The target is a winged helix DNA-binding domain-containing protein from Actinomycetes, and the sequence shown may be just one domain of it.

Target sequence: MVHQRVRLGILTVAHQARRVEFGFLRTALGLTAGNLSQHLTVLEKAGLVDIEKGYEGKRARTWLSLTPAGECALREEVAHLKRLIHQIEQGRPAPES

The site is mostly helical. It combines nonpolar target residues such as Leu8, Val13, Phe24, Leu81, Leu84, Ile85 and Ile88 with polar ones such as Arg5, Gln16 and Glu56. The binder is a 63-residue minibinder with two helices.

Starting design: SSEIAERILEVSRQIARGFRRLDRLKAEDPDPDAEPIQRQKQTIKNLFARFLSLIDQAYEEAQ

In silico complex, binder last:
Amino acid sequence: MVHQRVRLGILTVAHQARRVEFGFLRTALGLTAGNLSQHLTVLEKAGLVDIEKGYEGKRARTWLSLTPAGECALREEVAHLKRLIHQIEQGRPAPES
Amino acid sequence: SSEIAERILEVSRQIARGFRRLDRLKAEDPDPDAEPIQRQKQTIKNLFARFLSLIDQAYEEAQ
């Protein structure tokens, strides 16, 4: 659960932001820098994210964005989540309005 | 009625709009530490926390 949550969180935020800064993502996910770096390394090696060095003002920053494969992976995760939720609703025949 | 799915989608749209507002604020103010920029970042983080909570709830209900 924690690893699925973190991967989905990273992909979602990077998609919505188009380009997201490492520190922002770290605090949003509640991770240590080491833990986030470890997840990003896996995603980069899988070809799902691009990591770019840059600046915000005078401060060096690390930025992350999705590759086309990363966008595809996010769509697949969302589709899987939708199927899961739909399965829960079909398996619970409680009276609904 | 995927109530959880609808809430997840709505919060996701709110996050996207939040980032677009953040982009506009950054374009208007060169100071990355400006109070409106920092408040918008916090708003997005709060929305993201809600998004993750809904994801957790969906997985818990799947068990």

Every structure and outcome here is computed rather than measured, with effects judged by comparing predicted interfaces. Each mutant is made from, and compared with, the best design so far. Residues belong to the binder unless marked as the target's.

## Mutant 1

Problem: Do Ser2→Leu, Phe19→Ile and Tyr59→Leu improve binding over the starting design?

Solution: No, predicted binding declines sharply. Originally, Ser2 rests against target Glu89, Phe19 against target Gln16, Ala17 and Phe24, and Tyr59 against target Leu84. The mutant has no reliable placement on the target. Losing two aromatic rings may be responsible, but the effects cannot be separated. The starting design stays.

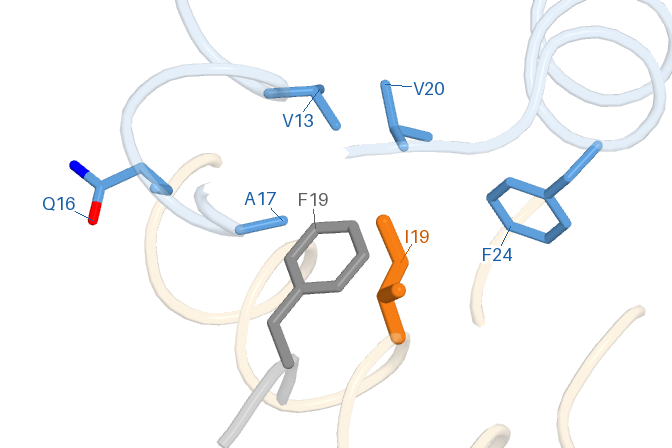
Phe19→Ile near target Gln16, Ala17 and Phe24, with the old side chain gray, the new one orange and target residues blue. Only one of the repeated predictions is pictured each time, with dashes for its possible hydrogen bonds; only those that persist from model to model count as bonds in the text.

## Mutant 2

Problem: Could Arg20→Lys, Phe51→Leu and Leu52→Lys cost the binder some of its grip?

Solution: Yes, the modelled grip loosens greatly. Arg20 normally hydrogen-bonds to the backbone of target Gln16, Phe51 covers target Thr12, and Leu52 lies along target Arg5. Lys52 would put a positive charge beside that arginine, a plausible penalty, though the new complex is too uncertain to confirm it. None is kept.

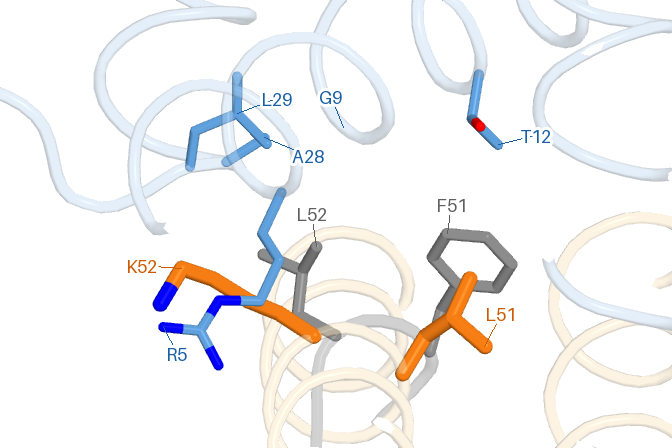
Leu52→Lys and Phe51→Leu with target Arg5, Thr12 and Leu29.

## Mutant 3

Problem: Do Phe48→Leu, Leu52→Ile and Tyr59→Ile damage the interface?

Solution: Yes, binding is predicted to suffer badly. Phe48 spans target Gly9, Val13, Ala28 and Leu29, while Leu52 and Tyr59 meet target Arg5 and Leu84, respectively. Reshaping all three leaves no dependable bound structure, so no single mutation can be blamed. The mutant is set aside.

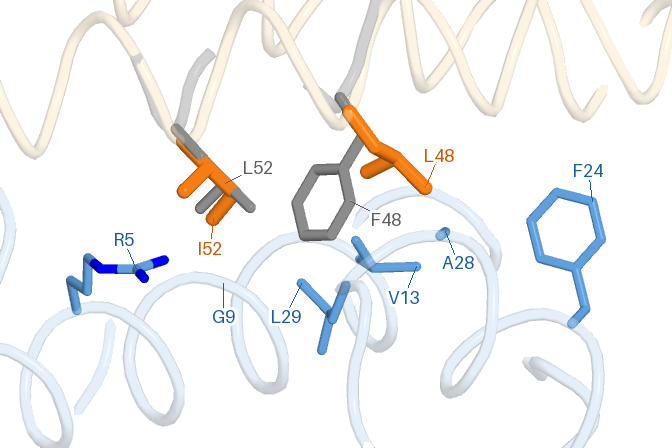
Phe48→Leu and Leu52→Ile with target Arg5, Val13, Ala28 and Leu29.

## Mutant 4

Problem: Does the Ile55→Glu version bind better than the best design so far?

Solution: No, computed binding falls steeply. Ile55, on the second helix, sits against target Leu8 and Leu81. The mutant's position is uncertain, but burying a carboxylate between two leucines would probably strip it of water without supplying a polar partner. Ile55 stays.

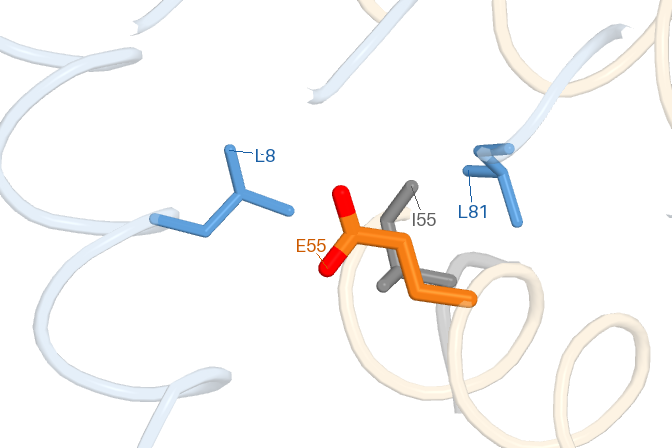
Ile55→Glu with target Leu8 and Leu81.

## Mutant 5

Problem: Could Ser2→Asn weaken the binder's hold?

Solution: Yes, the predicted hold weakens. Ser2, in the loop before the first helix, leans on target Glu89, whereas asparagine only grazes it. That reduced contact may explain the decline, and serine is retained.

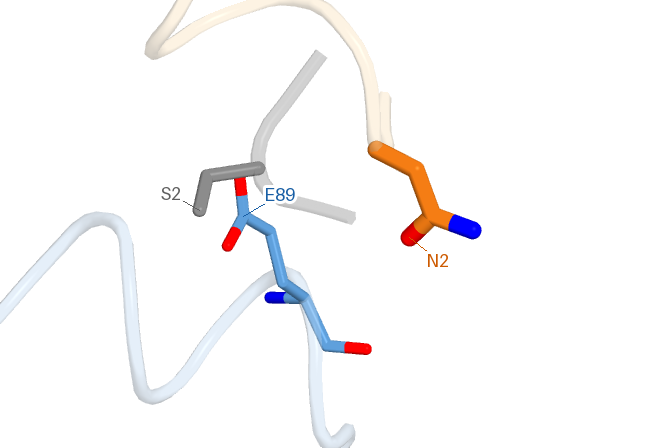
Ser2→Asn near target Glu89, with the old binder laid onto the new pose.

## Mutant 6

Problem: Does Tyr59→Leu alone harm the interface?

Solution: Yes, binding is expected to suffer. Tyr59 meets target Leu84 near the end of the second helix, and the leucine version cannot be placed reliably. A nonpolar side chain alone seems insufficient, perhaps because the ring's reach matters. The loss is smaller than in mutant 1, suggesting that the other mutations there add harm. Tyr59 stays.

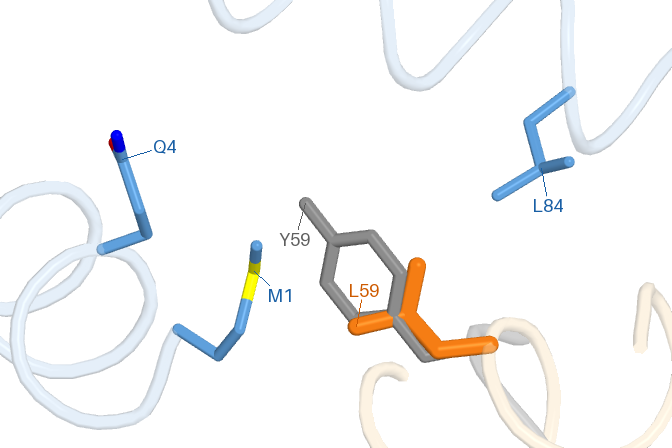
Tyr59→Leu with target Met1, Gln4 and Leu84.

## Mutant 7

Problem: Is binding improved by Ile4→Val and Ile8→Asn?

Solution: No, predicted binding drops heavily. On the first helix, Ile4 has no consistent target contact and Ile8 only brushes target Ile85. These sparse contacts do not explain the loss, and the mutant yields no trustworthy complex. Asparagine, being polar and a poor helix former, may unsettle the binder itself. Both mutations are dropped.

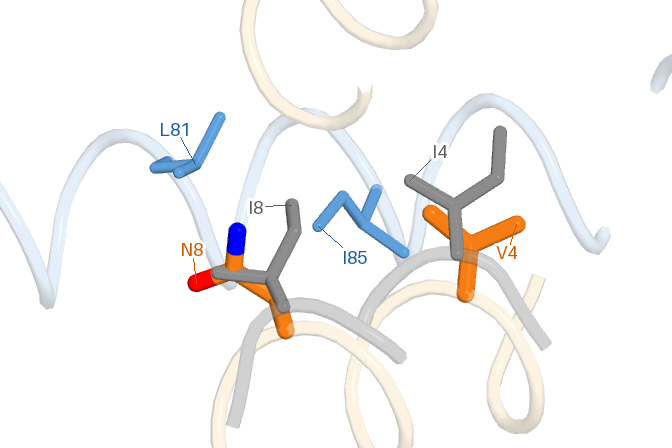
Ile8→Asn and Ile4→Val with target Leu81 and Ile85.

## Mutant 8

Problem: Could Glu3→Lys, Phe51→Leu and Leu52→His loosen the grip?

Solution: Yes, the computed grip is far looser. Glu3 has no regular target partner, while Phe51 touches target Thr12 and Leu52 target Arg5. No convincing new arrangement emerges. Mutant 2 also alters positions 51 and 52, which casts suspicion on the pair without isolating either. Nothing is carried forward.

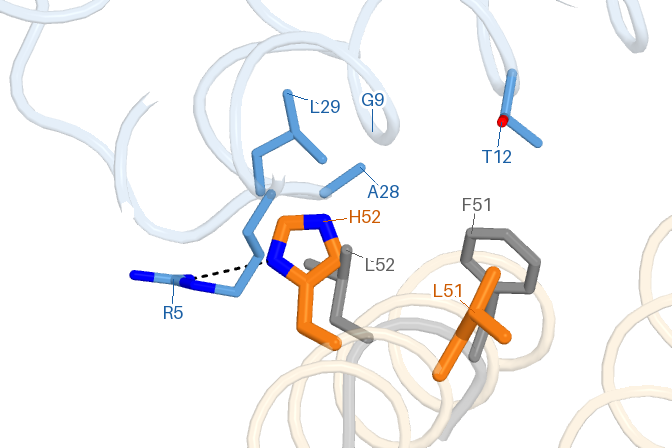
Leu52→His and Phe51→Leu with target Arg5, Thr12 and Leu29.

## Mutant 9

Problem: Is the interface damaged by Phe19→Ile, Phe48→Leu and Glu61→Ala?

Solution: Yes, modelled binding suffers severely. The two phenylalanines cover a target patch that includes Val13, Phe24 and Ala28, and Glu61 lies against target Ile88. Shrinking both rings at once may remove too much packing, but the mutant's contacts cannot be established. The starting design remains.

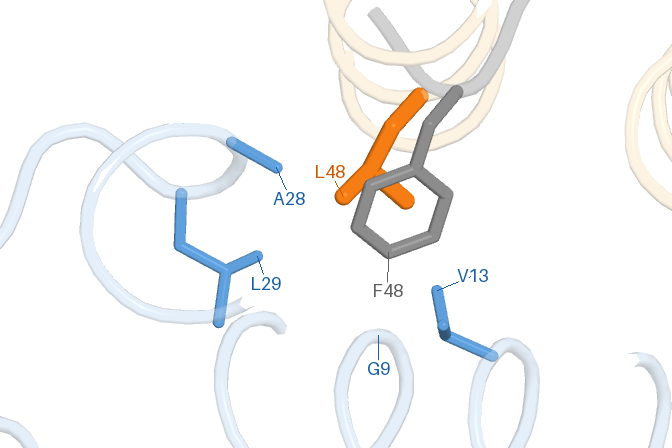
Phe48→Leu with target Gly9, Val13, Ala28 and Leu29.

## Mutant 10

Problem: Does Ile8→Met improve on the best design so far?

Solution: No, predicted binding declines. Ile8 merely skims target Ile85, and the methionine version has no well-defined bound position, so contacts offer little explanation. The longer, more flexible side chain may fit this spot less well. Ile8 stays.

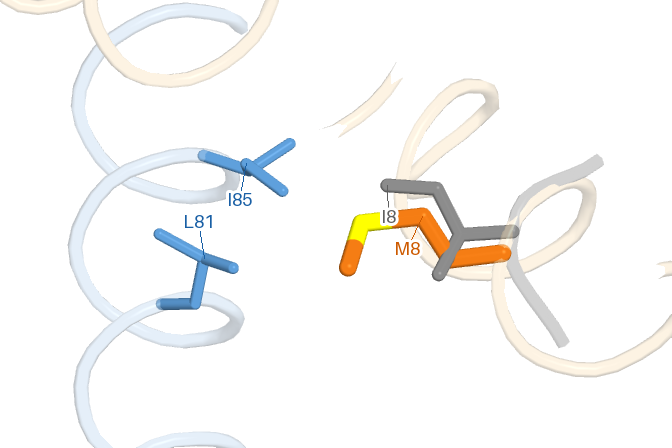
Ile8→Met with target Leu81 and Ile85.

## Mutant 11

Problem: Could Ala58→Val and Glu61→Val cost the binder some grip?

Solution: No, the predicted grip tightens greatly. Ala58 scarcely reaches target Leu81 and Ile88, whereas Val58 nestles against target Leu81 and Ile85. Val61 keeps the contact with target Ile88 while removing a charge. Elsewhere, Ser12 gains a backbone hydrogen bond to target Gln16, and Tyr59 reaches target Met1. Fuller nonpolar packing probably helps, though neither mutation is tested alone. This becomes the best design so far.

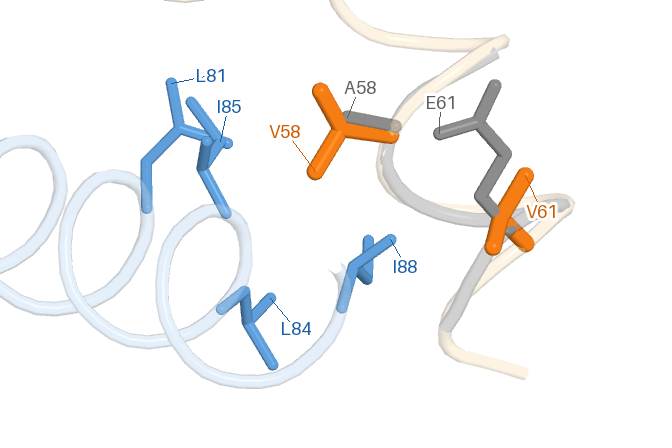
Ala58→Val and Glu61→Val with target Leu81, Leu84, Ile85 and Ile88.

## Mutant 12

Problem: Do Ala5→Leu, Ala16→Gly and Val61→Ala harm the interface?

Solution: No, they are expected to benefit binding. Ala5 touches target Ile85, and Leu5 extends to target Lys82 as well, while Ile8 now settles against target Leu81. Position 16 still only grazes target Gln16, and Ala61 still meets target Ile88. Leucine's longer reach is a plausible cause, but the gain belongs to the trio. All three are carried forward.

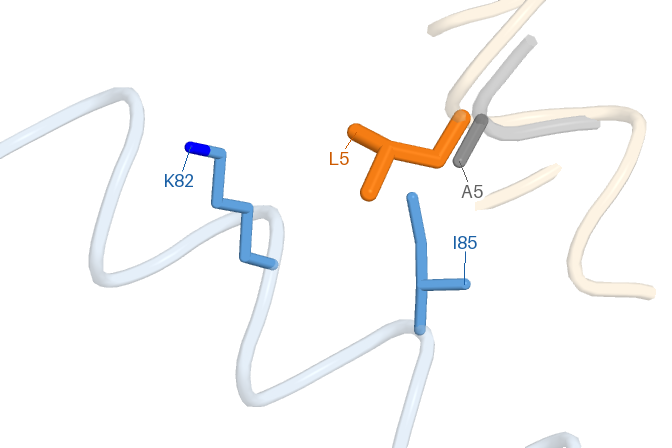
Ala5→Leu with target Lys82 and Ile85.

## Mutant 13

Problem: Does the version with Glu3→Tyr and Lys26→Leu bind better?

Solution: No, computed binding is on a par. Either residue at position 3 hardly reaches target Glu89. Lys26 forms a salt bridge with target Glu56, while Leu26 finds no lasting partner. The bridge appears dispensable, perhaps because water competes for both charges. Neither mutation is kept.

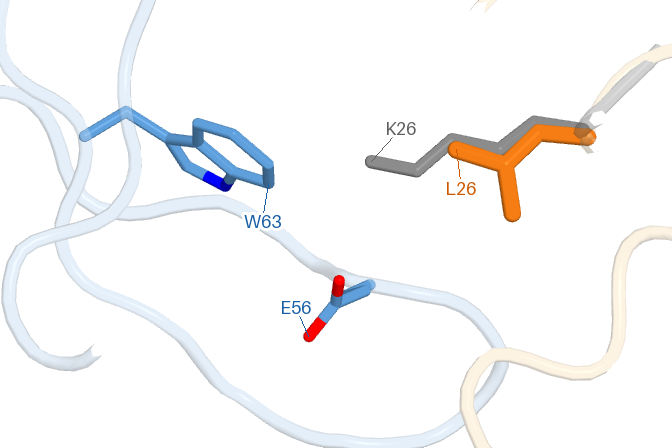
Lys26→Leu with target Glu56 and Trp63.

## Mutant 14

Problem: Could Leu5→Val, Ile8→Val and Tyr59→Thr weaken the hold?

Solution: Yes, the modelled hold is much weaker. Val5 keeps target Ile85 but loses target Lys82, and Val8 nearly loses target Leu81. Thr59 gives up tyrosine's contacts with target Gln4, Arg5 and Leu84. Leu9 picks up target Lys82, but the salt bridges from Lys26 to target Glu56 and Asp33 to target Arg59 disappear. Together, the shorter side chains probably leave the interface underfilled, and they are discarded.

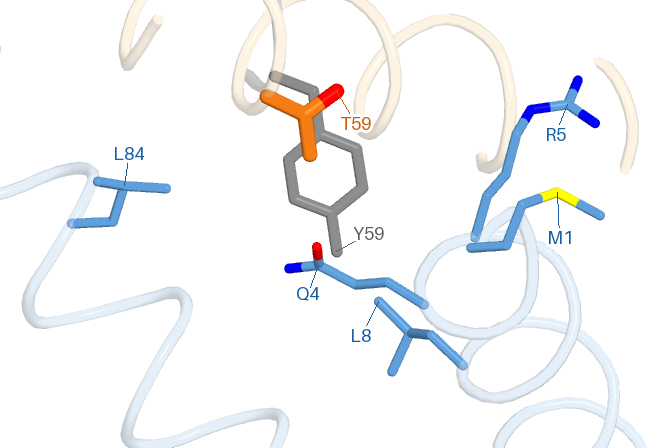
Tyr59→Thr with target Met1, Gln4, Arg5 and Leu84.

## Mutant 15

Problem: Do Ser2→Arg, Ser12→Asn and Asp33→Leu damage the interface?

Solution: No, binding is predicted to hold. Arg2 loses serine's backbone hydrogen bond to target Glu89, and Leu33, in the connecting loop, loses the salt bridge to target Arg59. Asn12 still hydrogen-bonds to target Gln16, though without serine's additional backbone bond. Lys26 also parts from target Glu56, and Ala62 from target Ile88. These contacts may matter little, or the mutations may offset one another. None is adopted.

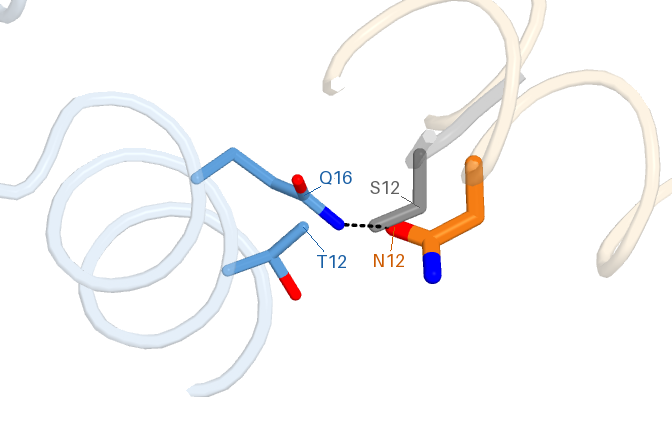
Ser12→Asn with target Thr12 and Gln16.

## Mutant 16

Problem: Does Phe48→Val improve binding over the best design so far?

Solution: Yes, predicted binding improves. Phe48 contacts target Gly9, Val13, Ala28 and Leu29, while Val48 keeps only target Val13 and Ala28, so contacts alone do not explain the gain. A compact side chain may let the second helix seat more comfortably. Leucine here appears only alongside other mutations, so mutants 3 and 9 do not show that the ring is needed. Val48 is carried forward.

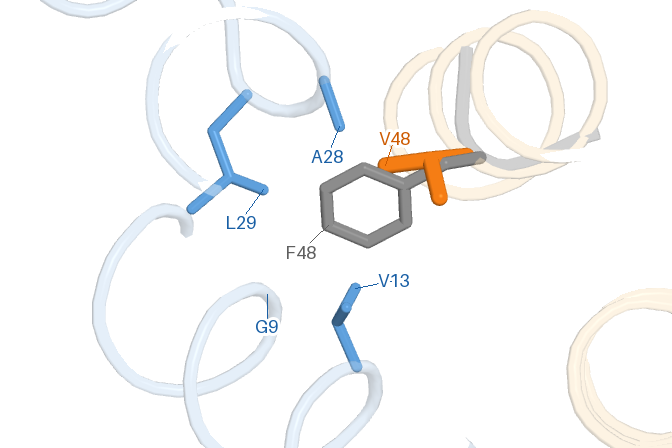
Phe48→Val with target Gly9, Val13, Ala28 and Leu29.

## Mutant 17

Problem: Could Phe19→Val cost the binder some grip?

Solution: Yes, the computed grip loosens. Phe19 stretches across target Val13, Gln16, Ala17 and Phe24, but valine reaches only target Ala17. Neighbouring Arg20 loses its hydrogen bonds to the backbone of target Gln16 and Ala17, and its contact with target Arg18. Although Val48 gains target Leu29, the broad ring seems important both for covering this surface and for positioning Arg20. Phe19 stays.

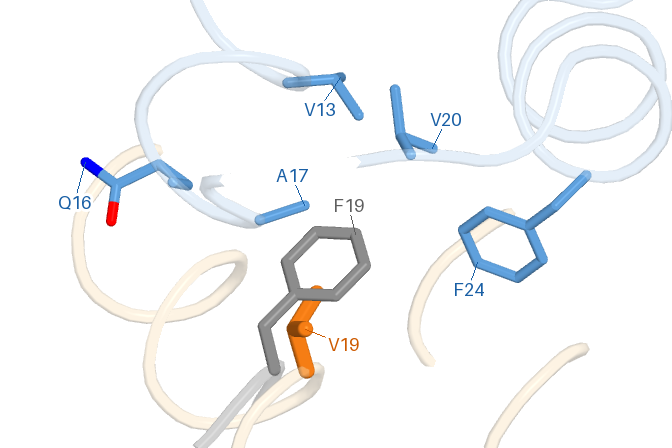
Phe19→Val with target Val13, Gln16, Ala17 and Phe24.

## Mutant 18

Problem: Is the interface harmed by Glu28→Arg, Lys45→Arg and Ile55→Val?

Solution: No, binding is expected to hold. Position 28 has no persistent target contact either way. Arg45 keeps lysine's contacts with target Phe24 and Ala28, and rests against target Thr27 instead of hydrogen-bonding to it. Val55 retains target Leu8 but loses target Leu81. Preserving charge at 45 and nonpolar character at 55 may explain the tolerance. The mutations are not kept.

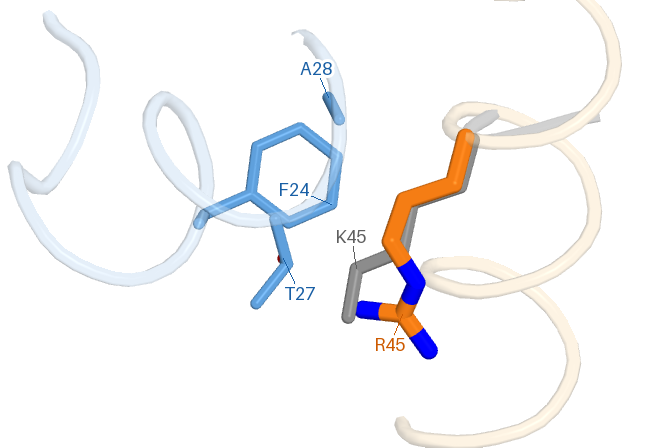
Lys45→Arg with target Phe24, Thr27 and Ala28.

## What the predictions favor

The best design overall is mutant 16, predicted to bind far better than the starting design. Relative to that start, it carries Ala5→Leu, Ala16→Gly, Phe48→Val, Ala58→Val and Glu61→Ala.

Final design: SSEILERILEVSRQIGRGFRRLDRLKAEDPDPDAEPIQRQKQTIKNLVARFLSLIDQVYEAAQ

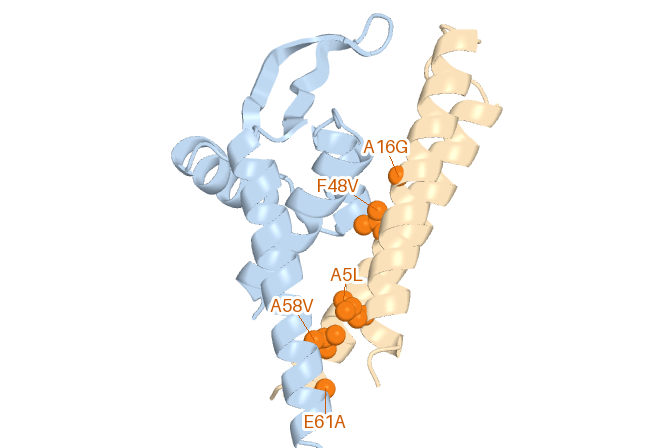
The whole final complex, with the target pale blue, the binder pale orange and side chains that differ from the start as orange spheres.

The predictions favor nonpolar coverage of the target helix bearing Leu81, Leu84, Ile85 and Ile88. Leu5, Ile8, Ile55, Val58 and Tyr59 supply it, with a small uncharged residue at 61, although the choices at 5, 58 and 61 are tested only in combinations. The preferred size depends on position: aromatic rings at 19 and 59, but compact valine at 48, facing target Val13 and Ala28. Phe51 and Leu52 also look worth preserving.

Among polar contacts, the favored design keeps hydrogen bonds from Ser12 and Arg20 to target Gln16, and a salt bridge from Asp56 to target Arg5 that no mutant tests. The salt bridges from positions 26 and 33 appear optional. The predictions argue against a negative charge at 55, smaller side chains at 19 or 59, asparagine at 2, and replacing the isoleucine at 8.